The target is an acyl-CoA thioesterase from Aliikangiella, a member of an enzyme family that splits acyl-CoA into a free acid and coenzyme A.

Target sequence: MDAFNHINNTVYFRYFENARIEYFERTNINALMQKTKIGPILGETECKYLAPLTYPDKITVGAKVTEIKEKRFSQHYEVFSHKMNKVVAKGRGEIVYFNYADAQTCRIPDEILAAIDRLENQVAGER

The binder is a nanobody (VHH), and it starts as: DVQLQASGGGSVQAGGSLRLSCVASQNIGNFDAMGWYRQVPGSQRERVALILPRRILIAGSVEGRFTISRDNAKNSIYLQMNNLKPEDSAVYYCRAIKGDYYWGQGTQVTVSS

A model of the two together, with the target as the first chain:
Amino acid sequence: MDAFNHINNTVYFRYFENARIEYFERTNINALMQKTKIGPILGETECKYLAPLTYPDKITVGAKVTEIKEKRFSQHYEVFSHKMNKVVAKGRGEIVYFNYADAQTCRIPDEILAAIDRLENQVAGER
Amino acid sequence: DVQLQASGGGSVQAGGSLRLSCVASQNIGNFDAMGWYRQVPGSQRERVALILPRRILIAGSVEGRFTISRDNAKNSIYLQMNNLKPEDSAVYYCRAIKGDYYWGQGTQVTVSS
């Protein structure tokens, strides 16, 4: 990339992935997956490009859970440019719960549902 | 540390209703989750309903028939079971999460055709 070519559009999906991984760490999803082989798989993701980013820039990427079902949850992502002082991209991820030991989808564990609910309450209170 | 006592099971004909109660030994206002599971002999326990501070989840097999509710003043959760079917027959267990996991004793629900 150079100053006249904006960042590659696939980089936004990498930003979403970083936010998703941090979310999984804070909700203990990764630790439980290591212990039980029950964990997430990304089923779908999308990005809406609102404004192009140019290097250099300081960005903030946020993730929140917008919908929870028995076997899946949805995340909403936003990329905020501090240089432009606005949201420059939005995204969505569909996370499906999977039992890797028997290769089948499974219910989200209670402890993970509780952890997601607690984190979303903490983030809301921090705003 | 947390003790859970489930009650309200019994026998009922198909189409009938029952209300299960689960009383906790502590203030449930700071619990991470509470819920109901059921078990048929020879099978694993399955989640029927879960209540979180901000969300409720109901299993698809009972959606529209079962409702979970919480009464913080009584340290209790309830499972209202309407339009019961023979396949709802099981031992029902209350569960709580407050750091660790806690289970109540089961209460038998038997639905006859």

The binding site centers on a target helix running from D110 to N121. It is rich in acidic residues (D110, E111, D117, E120), with a basic R118 and a small nonpolar patch at L113 and A114. The preceding loop, R107 to P109, and a neighboring stretch, I68 to E70, complete the site. Numbering is sequential along each chain and follows no antibody scheme. All structures and binding effects here are computed, not measured.

Round 1 makes two mutations in the binder's CDR2: L to A at position 52 and R to Y at 55. L52 rests on the target's L113, A114 and D117, while R55 touches I68 and forms a salt bridge with D117. The predicted hold on the target is far looser, and the starting design stays. No reliable pose emerges. Losing nonpolar bulk and a charge pair together is a plausible cause, though their effects can't be separated.

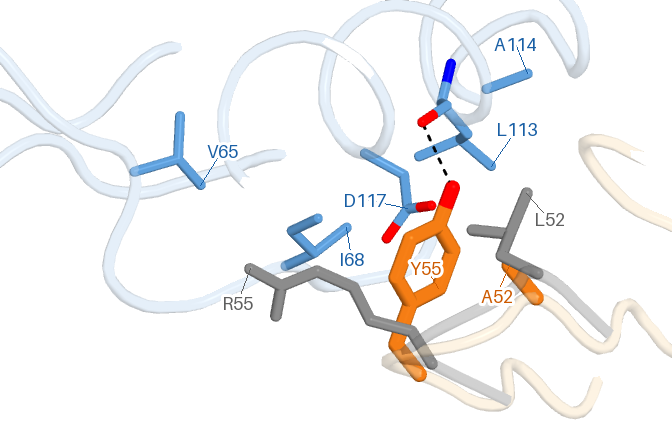
R to Y at 55 and L to A at 52, with old side chains in gray, new ones in orange, and target residues including I68, L113 and D117 in blue. Throughout, dashed lines are the polar contacts of just the one model drawn; the text counts only contacts that most of the models share.

Round 2 tries D to G at position 32 in CDR1, L to E at 52 and P to I at 53. D32 pairs with the target's R118, L52 covers the nonpolar patch, and P53 grazes D117. According to the model, binding drops sharply, so the mutations are discarded. The binder can't be placed with confidence, but a glutamate beside the target's D117 may be repelled, and glycine can't replace a salt bridge.

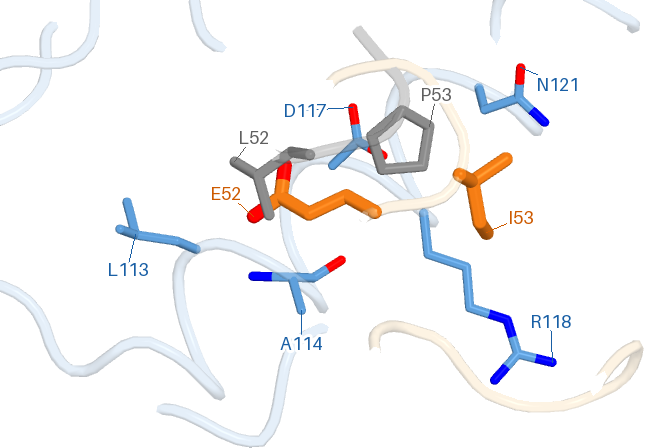
L to E at 52 and P to I at 53, near the target's L113, D117 and R118.

Round 3 combines L to I at position 57 and A to F at 59, both in CDR2, with R to Y at 95 in CDR3. L57 leans on the target's L113, A59 just reaches E70, and R95 makes a salt bridge with D110. This variant is predicted to bind more loosely and is set aside. I57 adds contact with I68, F59 lies against E70, and Y95 hydrogen bonds to D110. Those gains may not repay the lost salt bridge, or the packing that the binder's L50 and L52 lose on the helix.

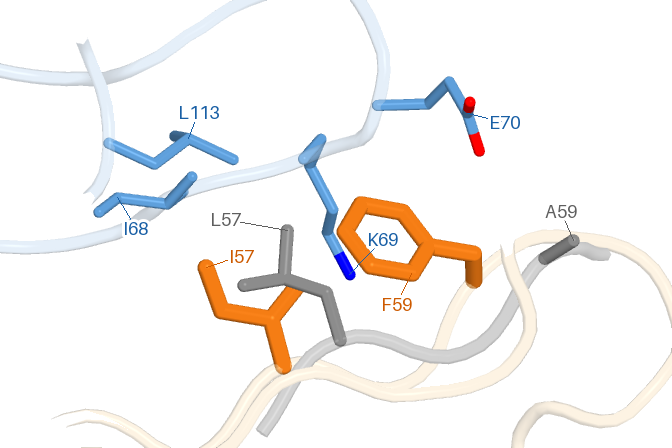
L to I at 57 and A to F at 59, with the target's I68, E70 and L113.

Round 4 changes D to Y at position 32 and R to Q at 55, residues that pair with the target's R118 and D117, respectively. The complex is expected to form less readily, and the starting design stands. There is no dependable structure to inspect, but neither neutral replacement can form a salt bridge, which may account for the loss.

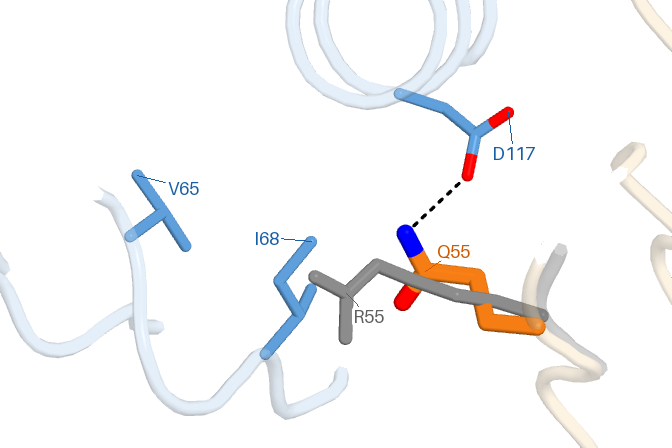
R to Q at 55, beside the target's V65, I68 and D117.

Round 5 makes a single mutation, L to F at position 52, where leucine meets the target's L113, A114 and D117. The computed grip loosens, so leucine stays. The pose is uncertain, though a rigid aromatic ring may simply fit this small patch poorly.

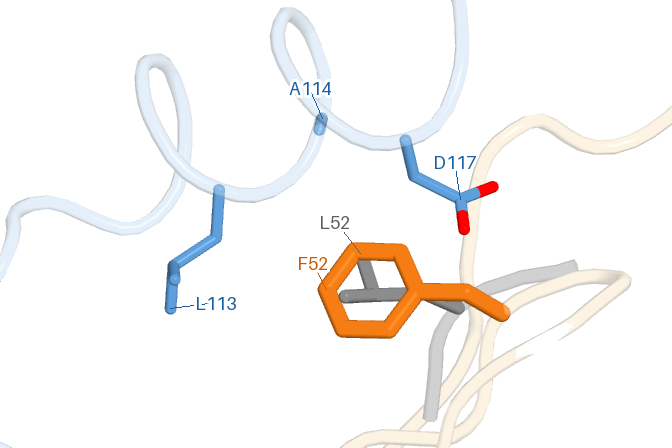
L to F at 52, facing the target's L113, A114 and D117.

Round 6 tries L to V at position 57, another contact with the target's L113. The model predicts stronger binding, making this the best design so far. V57 still touches L113, and the backbone of the binder's G60 gains a hydrogen bond to the target's E70. The shorter side chain may let the neighboring backbone settle closer.

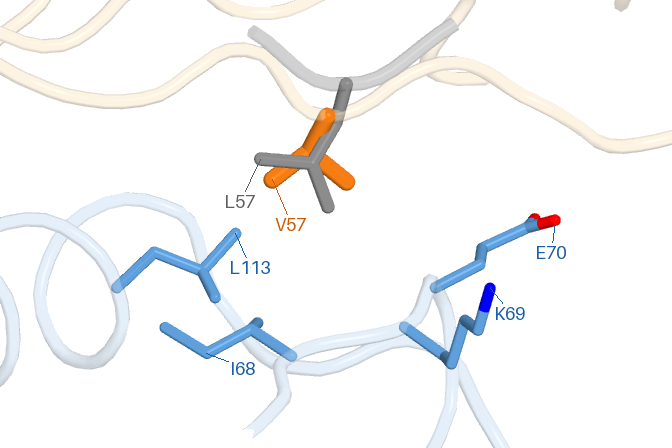
L to V at 57, with the target's I68, E70 and L113.

Round 7 builds on V57 with D to N at position 32, L to A at 52 and R to Y at 95. The old residues engage the target's R118, nonpolar patch and D110, respectively. Predicted binding is weaker, and none of the three is kept. N32 only brushes A114, A52 touches just D117, and Y95 hydrogen bonds to D110. The binder's R54 and R55 gain backbone hydrogen bonds to D117, apparently too little to offset the lost salt bridges and nonpolar contact.

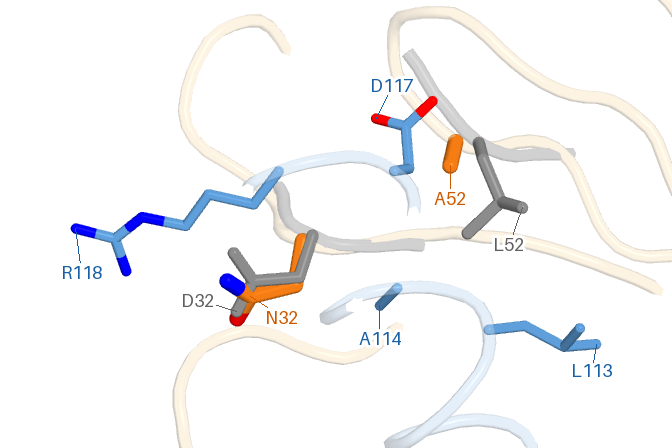
L to A at 52 and D to N at 32, near the target's L113, A114, D117 and R118.

Round 8 pairs I to E at position 58 in CDR2 with R to K at 95. I58 hardly reaches the target's E70, while R95 pairs with D110. The complex is expected to form about as readily, so the best design so far is unchanged. E58 stays peripheral and K95 preserves the salt bridge, suggesting that either positive side chain can serve at 95.

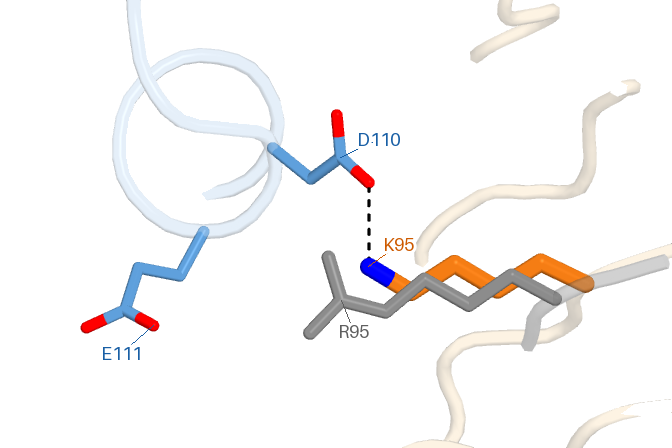
R to K at 95, beside the target's D110 and E111.

Round 9 changes R to L at position 54 in CDR2 and Y to F at 101 in CDR3. R54 hydrogen bonds to the target's N121, and Y101 lies against E111. The modelled hold is looser, and both mutations are dropped. L54 contacts D117, E120 and N121 and makes a backbone hydrogen bond to D117, but loses the bond to N121. F101 still touches E111. Both mutations remove polar groups, which probably suits this polar surface poorly.

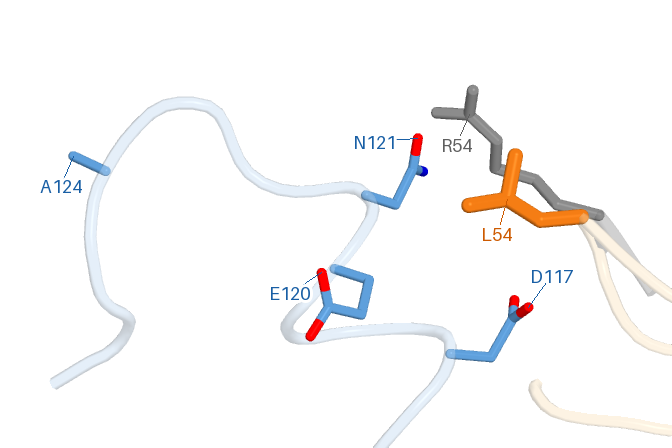
R to L at 54, with the target's D117, E120 and N121.

Round 10 brings P to I at position 53, V to T at 57 and Y to W at 101. P53 skims the target's D117, V57 rests on L113, and Y101 meets E111. According to the model, binding falls steeply, and the variant is left behind. With no trustworthy pose, contacts can't tell us why. Replacing proline could reshape CDR2, and threonine puts a hydroxyl at a nonpolar contact.

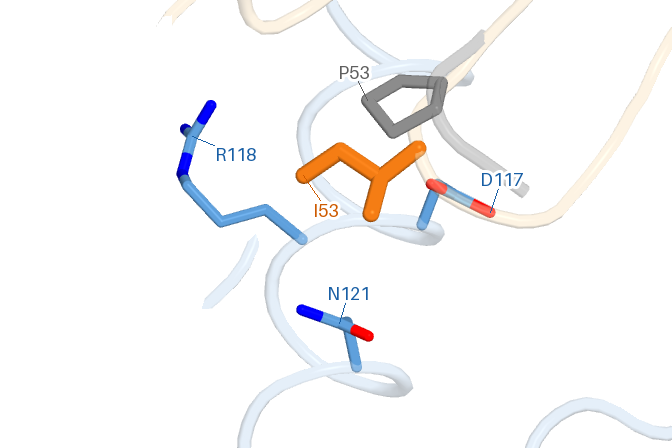
P to I at 53, near the target's D117, R118 and N121.

Round 11 tries A to V at position 33 in CDR1 and R to Q at 54. A33 lightly touches the target's A114, and R54 hydrogen bonds to N121. This binder is predicted to bind far more loosely and is not kept. Its placement is unresolved, so the cause is unclear, although valine might crowd a spot that accommodates alanine.

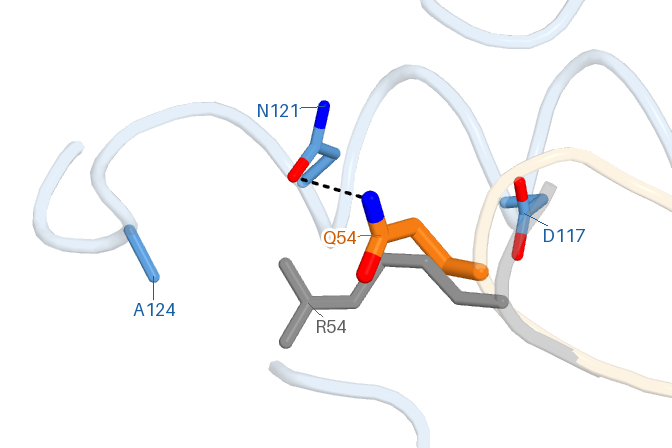
R to Q at 54, beside the target's D117, N121 and A124.

Round 12 combines L to M at position 52, on the target's nonpolar patch, with Y to K at 101, against its E111. The complex is expected to form more readily, and both mutations join V57 in the best design so far. M52 keeps leucine's contacts, and K101 forms a salt bridge with E111. The binder's R55 also gains a backbone hydrogen bond to D117 and contact with E120. Methionine's flexibility, the new charge pair or both could be responsible.

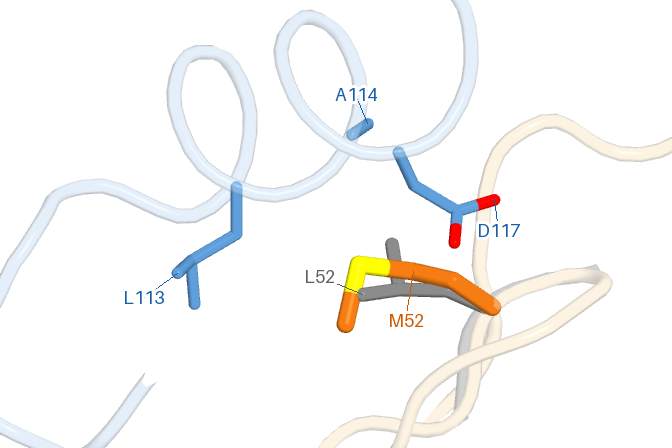
L to M at 52, facing the target's L113, A114 and D117.

Round 13 changes R to N at position 54. In the current design, this arginine hydrogen bonds to the target's N121, to the backbone of E120 and, through its own backbone, to D117. The predicted hold is about the same, so arginine stays. N54 keeps the backbone bond and trades the others for a side-chain bond to D117, seemingly an even exchange. A positive charge looks optional here.

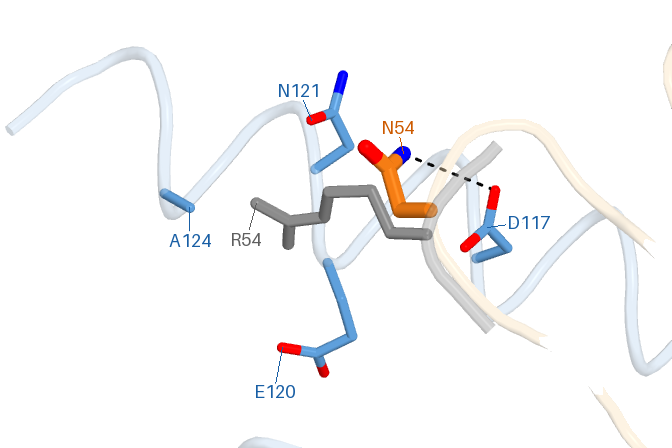
R to N at 54, with the target's D117, E120 and N121.

Round 14 tries V to F at position 57, where valine now nestles against the target's I68, E70 and L113. The model predicts weaker binding, and valine is retained. F57 lies against K69 and E70 and no longer touches L113. The ring is probably too large for the space valine occupies.

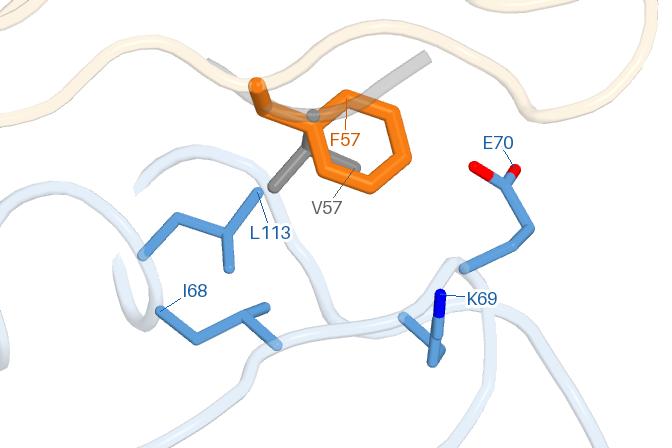
V to F at 57, among the target's I68, K69, E70 and L113.

Round 15 changes I to V at position 97 in CDR3, where isoleucine presses against the target's D110. The variant is predicted to bind much like the best design so far, which keeps isoleucine. V97 scarcely reaches D110, suggesting that this contact contributes little.

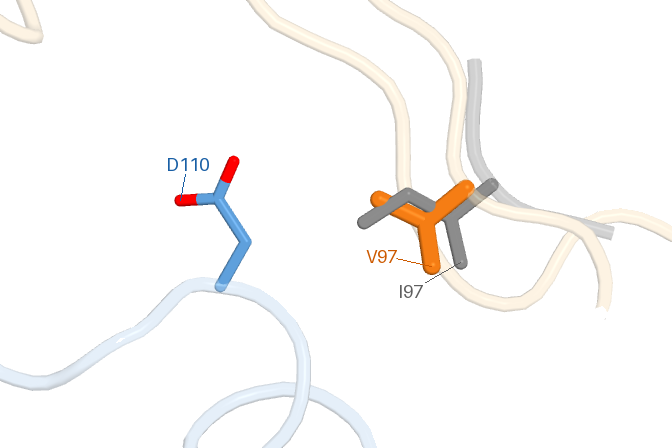
I to V at 97, beside the target's D110.

Round 16 makes three mutations: R to N at position 54, I to L at 97 and K back to Y at 101. R54 bonds to the target's D117, E120 and N121, I97 touches D110, and K101 pairs with E111. The complex is expected to form more readily, and all three are kept. N54 again hydrogen bonds to D117, and L97 shifts onto E111. Y101 lies across D110 and E111, bonding to both the side chain and backbone of E111. Since N54 alone made little difference, L97 and Y101 may work together, but neither is isolated here.

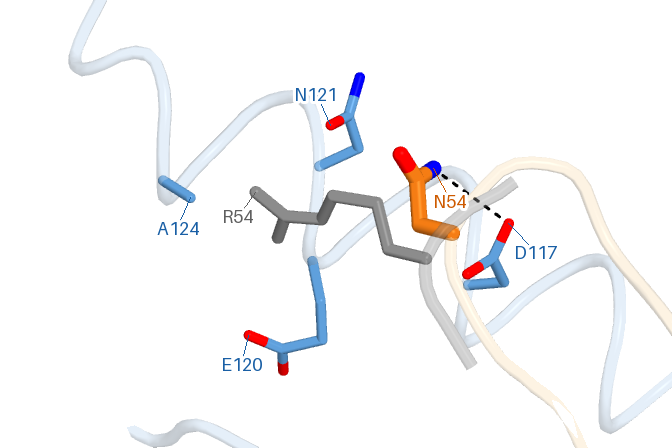
R to N at 54, near the target's D117, E120 and N121.

That design is the best overall, and its predicted binding is far better than the start's. It differs by L to M at 52, R to N at 54, L to V at 57 and I to L at 97, and its interface is modelled with confidence.

Final sequence: DVQLQASGGGSVQAGGSLRLSCVASQNIGNFDAMGWYRQVPGSQRERVALIMPNRIVIAGSVEGRFTISRDNAKNSIYLQMNNLKPEDSAVYYCRALKGDYYWGQGTQVTVSS

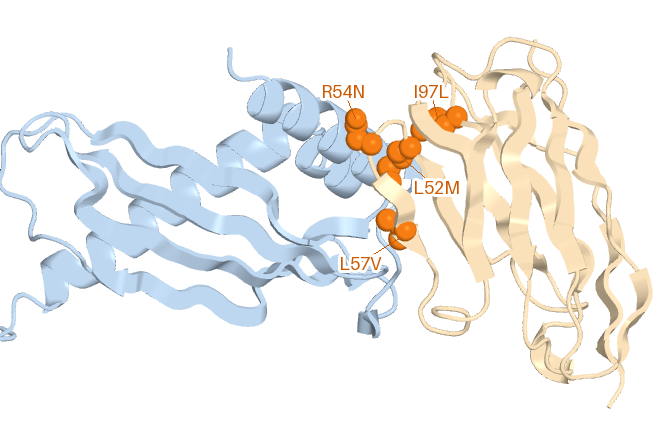
The whole final complex, with the target in pale blue, the binder in pale orange, and side chains that differ from the start as orange spheres.

So what does this target want? The predictions favor a binder that matches the helix's charges: an acid at binder position 32 for the target's R118, arginine at 55 for D117, and arginine or lysine at 95 for D110. The binder's framework residues Y37 and R47, never mutated here, also engage D110. Every variant that removes a charge at 32, 55 or 95 has weaker predicted binding, though each carries several mutations.

Over the target's L113 and A114, the predictions favor modest nonpolar side chains: the untouched leucine at binder position 50, methionine or leucine at 52, and valine at 57. Toward the ends of the helix they favor hydrogen bonding, with asparagine or arginine at 54 and tyrosine at 101 alongside leucine at 97. The clearest things to avoid are phenylalanines at 52 and 57, each of which weakens predicted binding on its own. Alanine or glutamate at 52 and isoleucine at 53 also look unfavorable, on the less direct evidence of combined mutations.